# Fitting a minibinder to a DUF2493 domain

How does a small helical protein hold a surface that is part greasy and part polar? The site on this DUF2493 domain-containing protein from Pseudomonadota sets leucine, tryptophan and methionine alongside serines, asparagines and arginines. A binder has to cover the nonpolar atoms while leaving the polar ones with partners or water.

Target: MQRRDDAPAPIAPLLPTEAQQRAARLAGGHVVIVTGGRDYQDRERVFAALDKAHARKRITLLVHGCCLDKKTGEMIGADRWAHEWAEARGVKPEPHPANWELWGKSAGPMRNSQMARAGAHGCIAFPGGSGTANMIRNAEHHNIPVWRPFG

Starting binder: SEEFKAEINALFPMALKPIKKQFKKLEKAEGNRKKMKKEYKKARTALIEARQFATQNGISAKTINKATKKYIPLLEKFEKLLKQ

Computed backbone of the complex, before any changes:
């Protein structure tokens, strides 16, 4: 809680430990973000694109937005297929679920900003809607190259 | 890009409504320790995350503090109540 100093404190800028954590993450391997539609159903295309990227440079951390179906609570869309790919290939997945209950419409964009800020070497974007477009813009803002294998 | 900065900057004002709602729930929970504990955790998380998000995206400390400083005494009040 930030009340220890003499005034209502502003939130501090990015702390040195955050910068060190980001640098360690990027130095520790090859970090790839996946984004795509919640309704993206082509598992084979996700696997093929990730296999191609993985063969070119071994992916060590596979990051995604952990999109969940509201009715079943199960992971869906491109995030699901990327997560399954990571498990099938022995790559560590890093899911980032959005807090829809607390933040409502802001939850997705806030989660996407945090994913990009954490750092990645690349972003692979499958077809999707406004949430996918938002993730792409966040990746670009943080100088993360974006590959769109299917447009 | 200027469009993206505008998009990000709009998220902080949008977050103020959930924050206000959450602090109203916390105030209504006074006198009920179980409810106070639950709502305090949510209110504290909401305020910290929103302020951190705004700072990370270049919103000025002046703007952030103007919108959120009124909630700090409420957190301190309920933190004290819950520690007893």
């Amino acid at each position: 809680m930030q009340r220890r100093d003499d005034a209502p404190a502003p939130i501090a800028p990015l702390l040195p430990t955050e910068a060190q954590q980001r640098a360690a993450r990027l130095a520790g391997g090859h970090v790839v973000i996946v984004t795509g539609g919640r309704d993206y159903q082509d598992r084979e295309r996700v696997f093929a694109a990730l296999d191609k990227a993985h063969a070119r440079k071994r992916i060590t951390l596979l990051v995604h937005g952990c999109c969940l179906d509201k009715k079943t609570g199960e992971m869906i869309g491109a995030d699901r297929w990327a997560h399954e790919w990571a498990e099938a290939r022995g790559v560590k997945p890093e899911p980032h679920p959005a807090n829809w209950e607390l933040w409502g419409k802001s939850a997705g964009p806030m989660r996407n900003s945090q994913m990009a800020r954490a750092g990645a070497h690349g972003c692979i974007a499958f077809p999707g809607g406004s949430g996918t477009a938002n993730m792409i813009r966040n990746a670009e803002h943080h100088n993360i190259p974006v590959w769109r294998p299917f447009g | 890009s200027e469009e993206f900065k505008a998009e990000i900057n709009a998220l902080f004002p949008m977050a103020l409504k959930p924050i206000k709602k959450q602090f109203k729930k916390l105030e209504k929970a006074e006198g009920n320790r179980k409810k106070m504990k639950k709502e305090y955790k949510k209110a504290r998380t909401a305020l910290i995350e929103a302020r951190q998000f705004a700072t990370q995206n270049g919103i000025s400390a002046k703007t952030i503090n103007k919108a959120t400083k009124k909630y700090i005494p409420l957190l301190e009040k309920f933190e004290k109540l819950l520690k007893q």

Every structure and outcome here is computed, and none is an experimental measurement. Each mutant is compared with the reference, the best design up to that point. All mutations are in the binder, and residues numbered 100 or above belong to the target.

## The R137 patch and outlying positions

What happens with F4K and T55K? F4, in helix 1, rests against target R137, N138 and H141, while T55 in helix 2 has no lasting contact.

Prediction: The pair is expected to hurt greatly, and no reliable pose emerges. Trading a ring for a positive charge beside R137 may be responsible, though T55K could contribute.

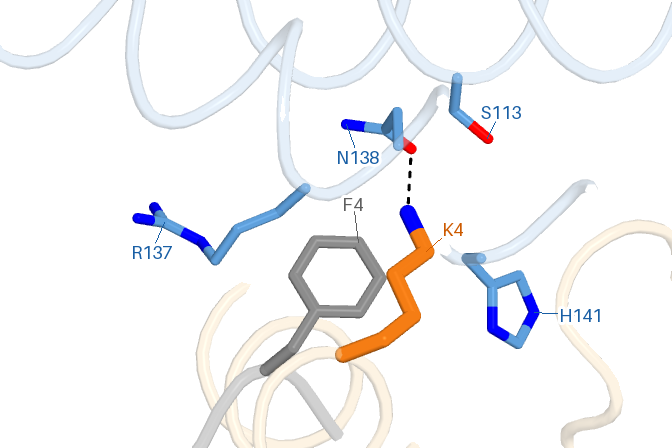
F4K near target R137, N138 and H141, with the old side chain gray, the new one orange and target residues blue. Only one of the repeated predictions is pictured each time, with dashes for its possible hydrogen bonds; a bond that most other predictions lack is treated as absent in the text.

How do E7T and N65M fare? E7 makes a hydrogen bond to N134 and a salt bridge with R137. N65, in helix 3, grazes the target's P8 and A9.

Prediction: This mutant is also expected to hurt badly, leaving its placement uncertain. Threonine cannot form the salt bridge, a plausible cause that is not separated from N65M.

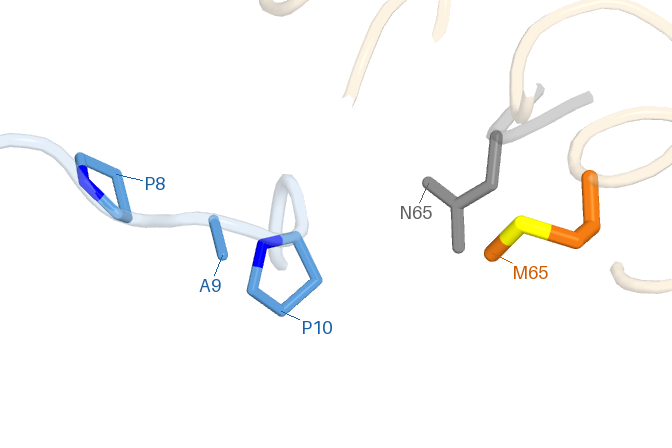
N65M near target P8, A9 and P10.

## Around W103 and M110

What about A15M, which lengthens a helix 1 side chain lying against W103?

Prediction: It is expected to help greatly and becomes the reference. M15 touches both W103 and M110, the binder repositions, and its N57 gains a hydrogen bond to S113. The flexible, nonpolar chain probably fills space that alanine leaves empty.

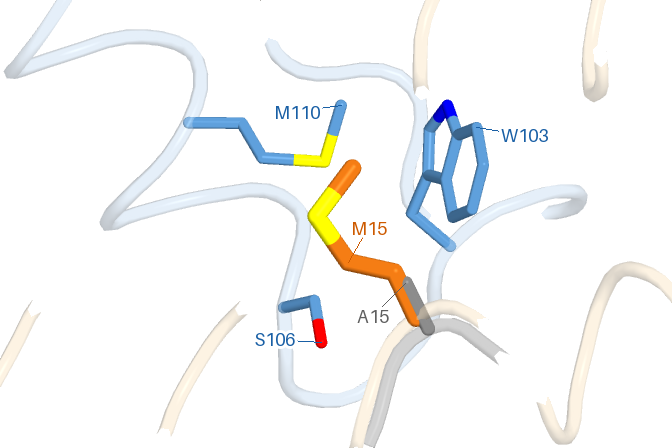
A15M with target W103, S106 and M110.

What does F53L do in helix 2, where the phenylalanine covers M110 and S113?

Prediction: A large setback is expected. The pose moves, and leucine retains M110 but loses S113. Being nonpolar seems insufficient here without the ring's reach and flat face.

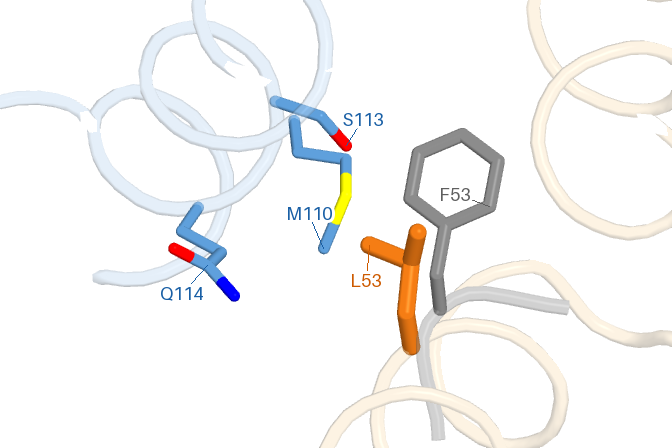
F53L with target M110, S113 and Q114.

How does helix 2 respond to A46M and A50L? A46 sits against L102 and W103, and A50 against W103.

Prediction: Together they are expected to help, and both are carried forward. In an adjusted pose, M46 keeps both partners, L50 only brushes W103, and binder K42 comes to rest on L102. Fuller coverage of this greasy patch may explain the gain, but neither mutation can take sole credit.

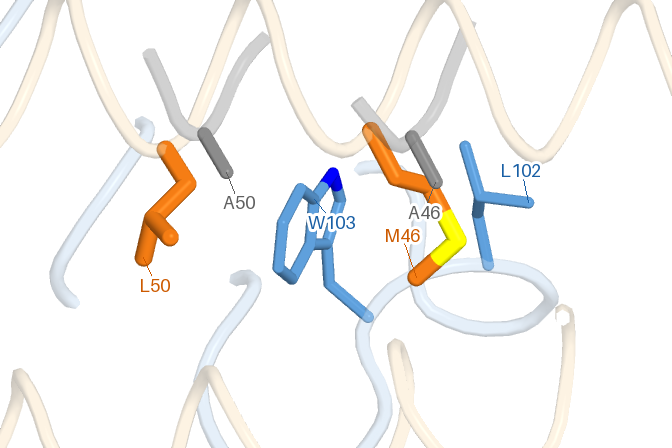
A46M and A50L with target L102 and W103.

## The flanks of the site and a binder loop

What follows from the amides F4N and E7Q? F4 lies on R137, N138 and H141, and E7 pairs with N134 and R137.

Prediction: The combination is expected to hurt. The binder shifts, N4 hydrogen-bonds to H141, Q7 does so to R137, and K42 forms a salt bridge with E101. These bonds apparently do not repay the loss of the ring and the negative charge.

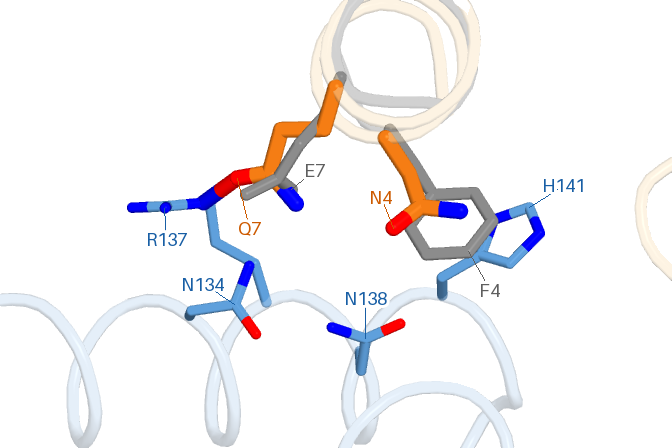
F4N and E7Q with target N134, R137, N138 and H141.

What about M14H with M46W? M14 skims K105 and S106, while M46 lies on L102 and W103.

Prediction: These are expected to hurt severely. H14 hydrogen-bonds to K105 and W46 keeps both partners, but the pose changes, parting K42 from L102 and breaking binder E49's hydrogen bond to W103. The bulky tryptophan may crowd the patch, although H14 could share the blame.

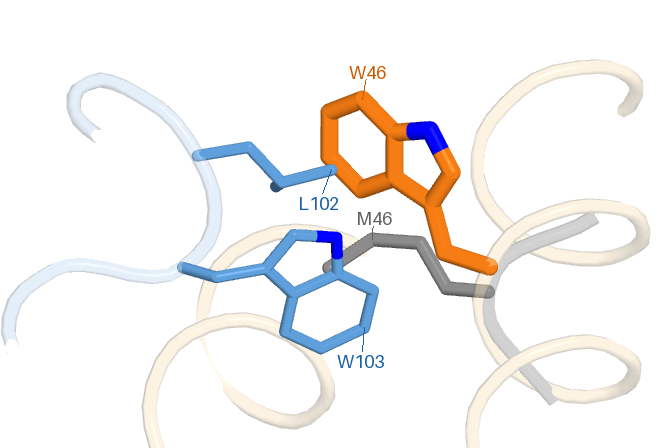
M46W with target L102 and W103.

Does N32D matter, in a loop with no persistent target contact?

Prediction: It is expected to make little difference and is not kept. D32 also stays clear of the target, and a shifted pose with a K42–E101 salt bridge brings no evident benefit.

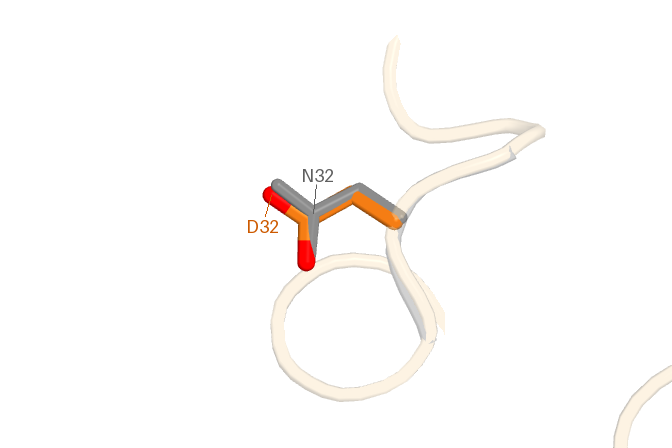
N32D, with no target residue close enough to draw.

What happens when L50K replaces a leucine that only brushes W103?

Prediction: This single mutation is expected to hurt greatly, and no dependable pose is found. So light a contact does not explain that. Perhaps a charge is poorly tolerated beside the tryptophan, or it disturbs the binder's own packing.

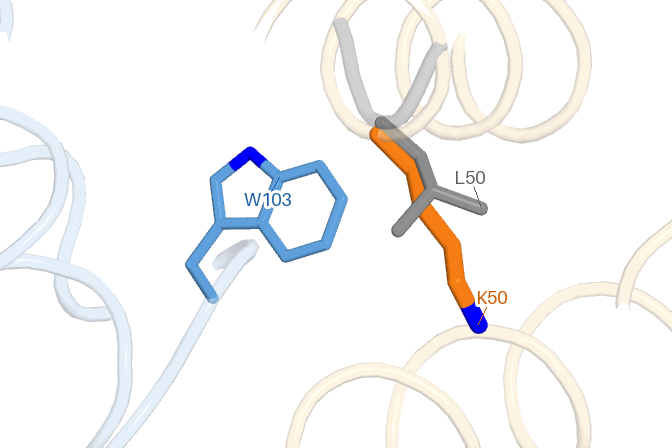
L50K beside target W103.

## Charged and polar positions

How do E7D and L81K fare? E7 bonds with N134 and R137, whereas L81 in helix 3 has no regular target partner.

Prediction: The pair is expected to help and becomes the reference. D7 lies against R137 and keeps the salt bridge without the N134 bond, while K81 makes no steady contact. M15 gains a backbone hydrogen bond with S106, though the F4–R137 and N57–S113 contacts go. The shorter acid may seat helix 1 better, but an indirect effect of K81 remains possible.

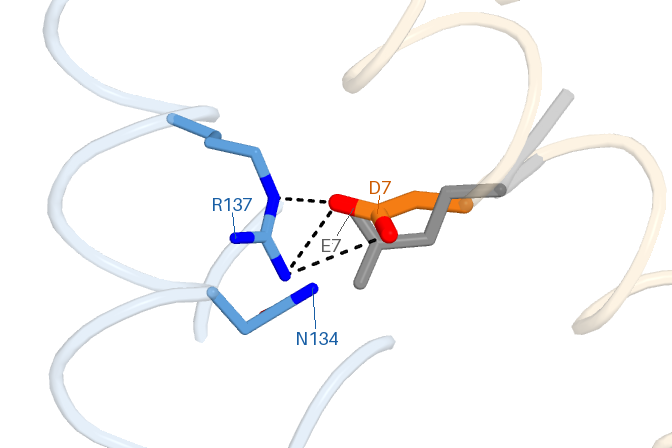
E7D with target N134 and R137.

What comes of P18R and K42G, given that P18 rests on W103 and K42 on L102?

Prediction: The expected effect is about neutral, so the reference stands. R18 keeps W103 and hydrogen-bonds to the backbone of E101 and L102, while G42 hardly reaches L102. The N57–S113 bond returns and the M15–S106 bond goes, so gains and losses may cancel.

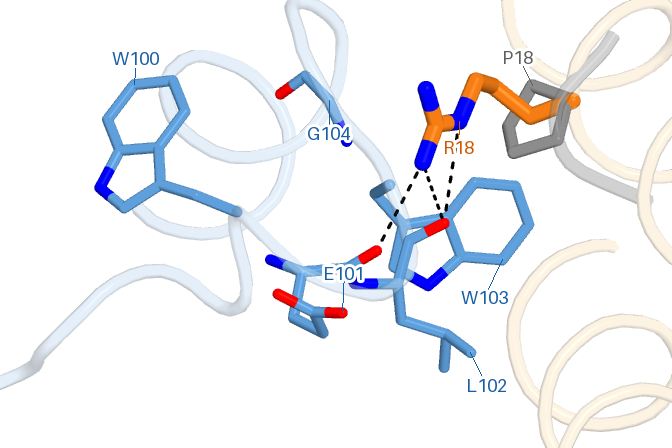
P18R with target residues W100 through G104.

And E3L together with L50K? E3 makes glancing contact with R137, as L50 does with W103.

Prediction: They are expected to hurt badly, with no trustworthy pose. L50K does this by itself, so little can be learned about E3L.

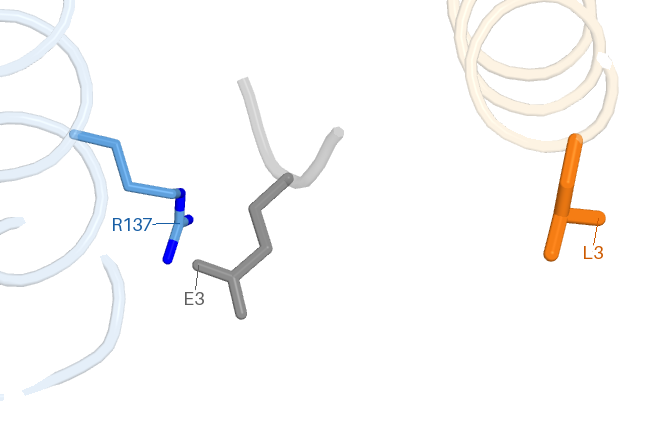
E3L near target R137.

## The face from L102 to S113

What do L11F and M46E do? L11 fits against S106 and P109, and M46 against L102 and W103.

Prediction: They are expected to hurt substantially. F11 keeps P109 and makes a backbone hydrogen bond with S106, and E46 retains both neighbors. The binder moves, regaining N57–S113 but losing D7's packing on R137, the M15–S106 bond and the K42–L102 contact. Either a wider ring or an acid on a nonpolar patch could be the cause.

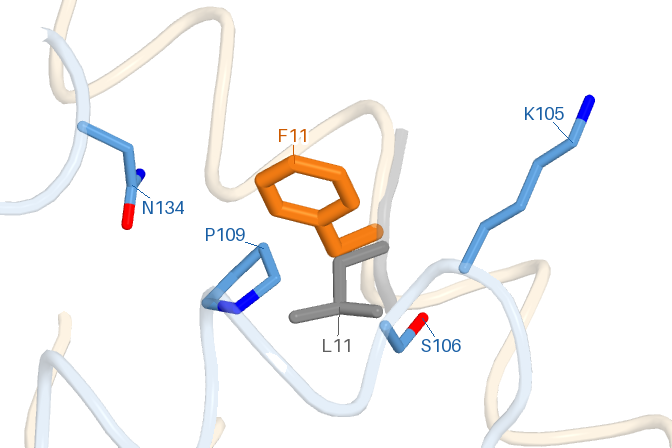
L11F with target K105, S106, P109 and N134.

How about M15R with P18A? Both old residues touch W103, and M15 also contacts M110 and bonds with S106.

Prediction: This mutant is expected to hurt greatly. R15 and A18 preserve the nonpolar contacts, and M14 settles on S106. However, the S106 bond at position 15 disappears, as does packing of D7 on R137 and F53 on S113. Arginine's charge may be ill suited here, though P18A is not tested alone.

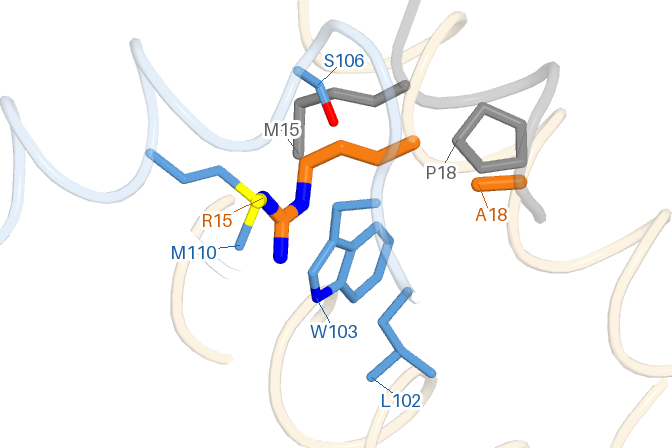
M15R and P18A with target L102, W103, S106 and M110.

What if the mutations are M15D and K42P? M15 spans W103, S106 and M110, and K42 leans on L102.

Prediction: Heavy damage is expected. D15 scarcely reaches W103 or S106, and P42 scarcely reaches L102. In the altered pose M14 meets M110 and L50 meets W103, but F4 leaves N138 and D7 loses R137. A short acid probably cannot fill methionine's place, and proline may distort helix 2.

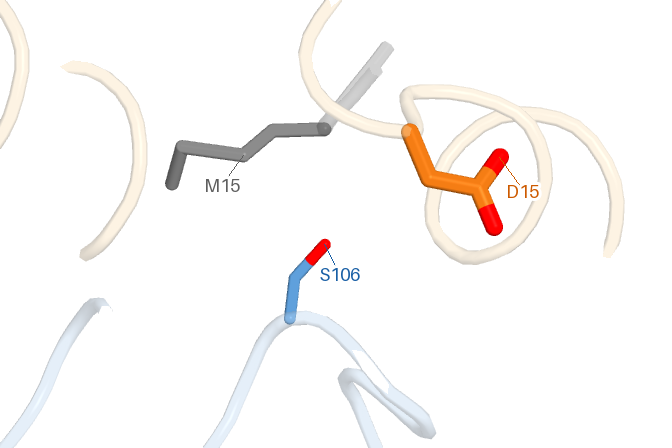
M15D near target S106.

## Along helix 1 and its neighbors

What does F4Y change, where the ring now lies on N138 and H141?

Prediction: It is expected neither to help nor to hurt appreciably, and F4 stays. Tyrosine keeps both contacts, suggesting that the ring matters and the hydroxyl adds little.

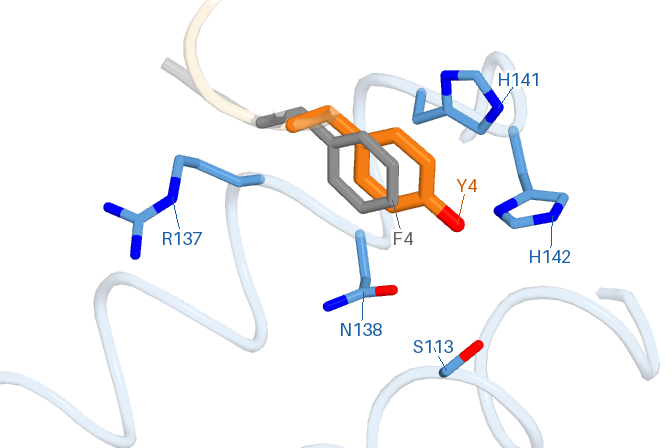
F4Y with target R137, N138 and H141.

How do L11S and N57H fare? L11 covers S106 and P109, while N57 only just meets S113.

Prediction: The two are expected to hurt sharply. S11 keeps only faint contact with its partners, H57 grazes S113 and N138, and the pose slides so that F4 regains R137. Lost packing at position 11 is a likely cause, though not an isolated one.

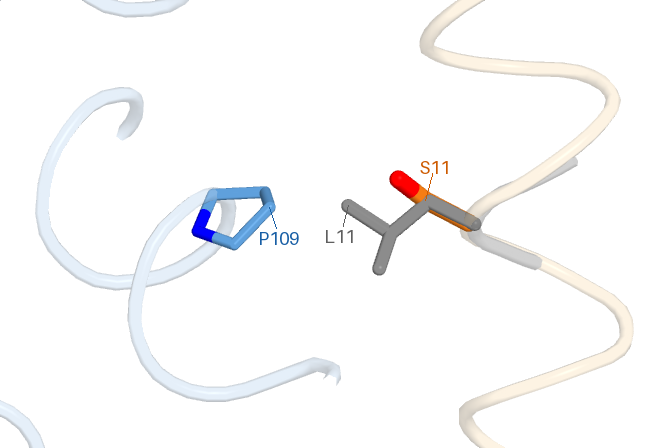
L11S near target P109.

What about M15F with E49M? M15 contacts W103, S106 and M110, and E49 hydrogen-bonds to W103.

Prediction: They are expected to hurt. F15 touches all three partners, M49 lies on W103 and M110, and N57 regains S113. Both old residues' hydrogen bonds vanish, along with L11's packing on S106 and M14's on K105. Extra nonpolar bulk may not make up for those losses.

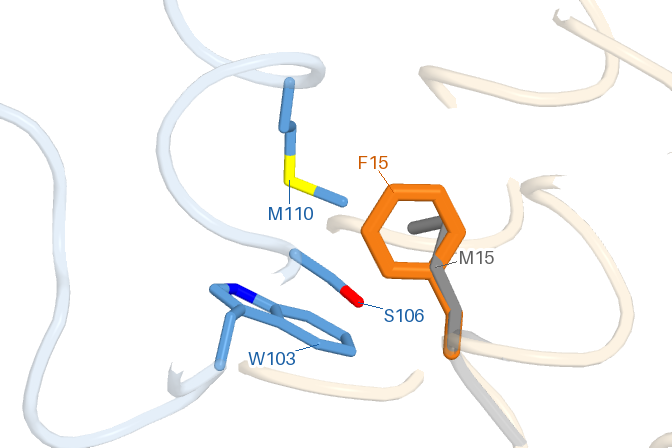
M15F with target W103, S106 and M110.

## The whole interface

The best design carries E7D, A15M, A46M, A50L and L81K. It is predicted to bind far better than the starting design, and its interface is modelled with confidence.

Final binder: SEEFKADINALFPMMLKPIKKQFKKLEKAEGNRKKMKKEYKKARTMLIELRQFATQNGISAKTINKATKKYIPLLEKFEKKLKQ

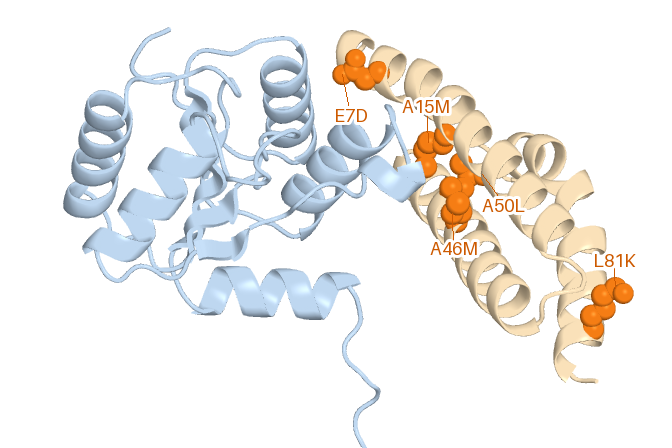
The final complex, with the target pale blue, the binder pale orange and the mutated side chains as orange spheres.

What does this target want from a binder? The predictions favor nonpolar cover over L102, W103 and M110. Methionine at binder position 15 has the clearest support, joined by M46 and L50 as a pair, with P18 and I19 also on W103. They favor phenylalanine over leucine at 53, reaching S113, and leucine at 11 against S106 and P109. At the other end, they favor phenylalanine or tyrosine at 4 on N138 and H141, and an acid at 7 for R137. E49's hydrogen bond to W103 is also present in the best design.

The predictions weigh most clearly against lysine at 50 and leucine at 53. With less certainty, since these come from paired mutations, they disfavor charges at 15 or 46, large rings at 11, 15 or 46, serine at 11, and giving up the ring at 4 or the acid at 7.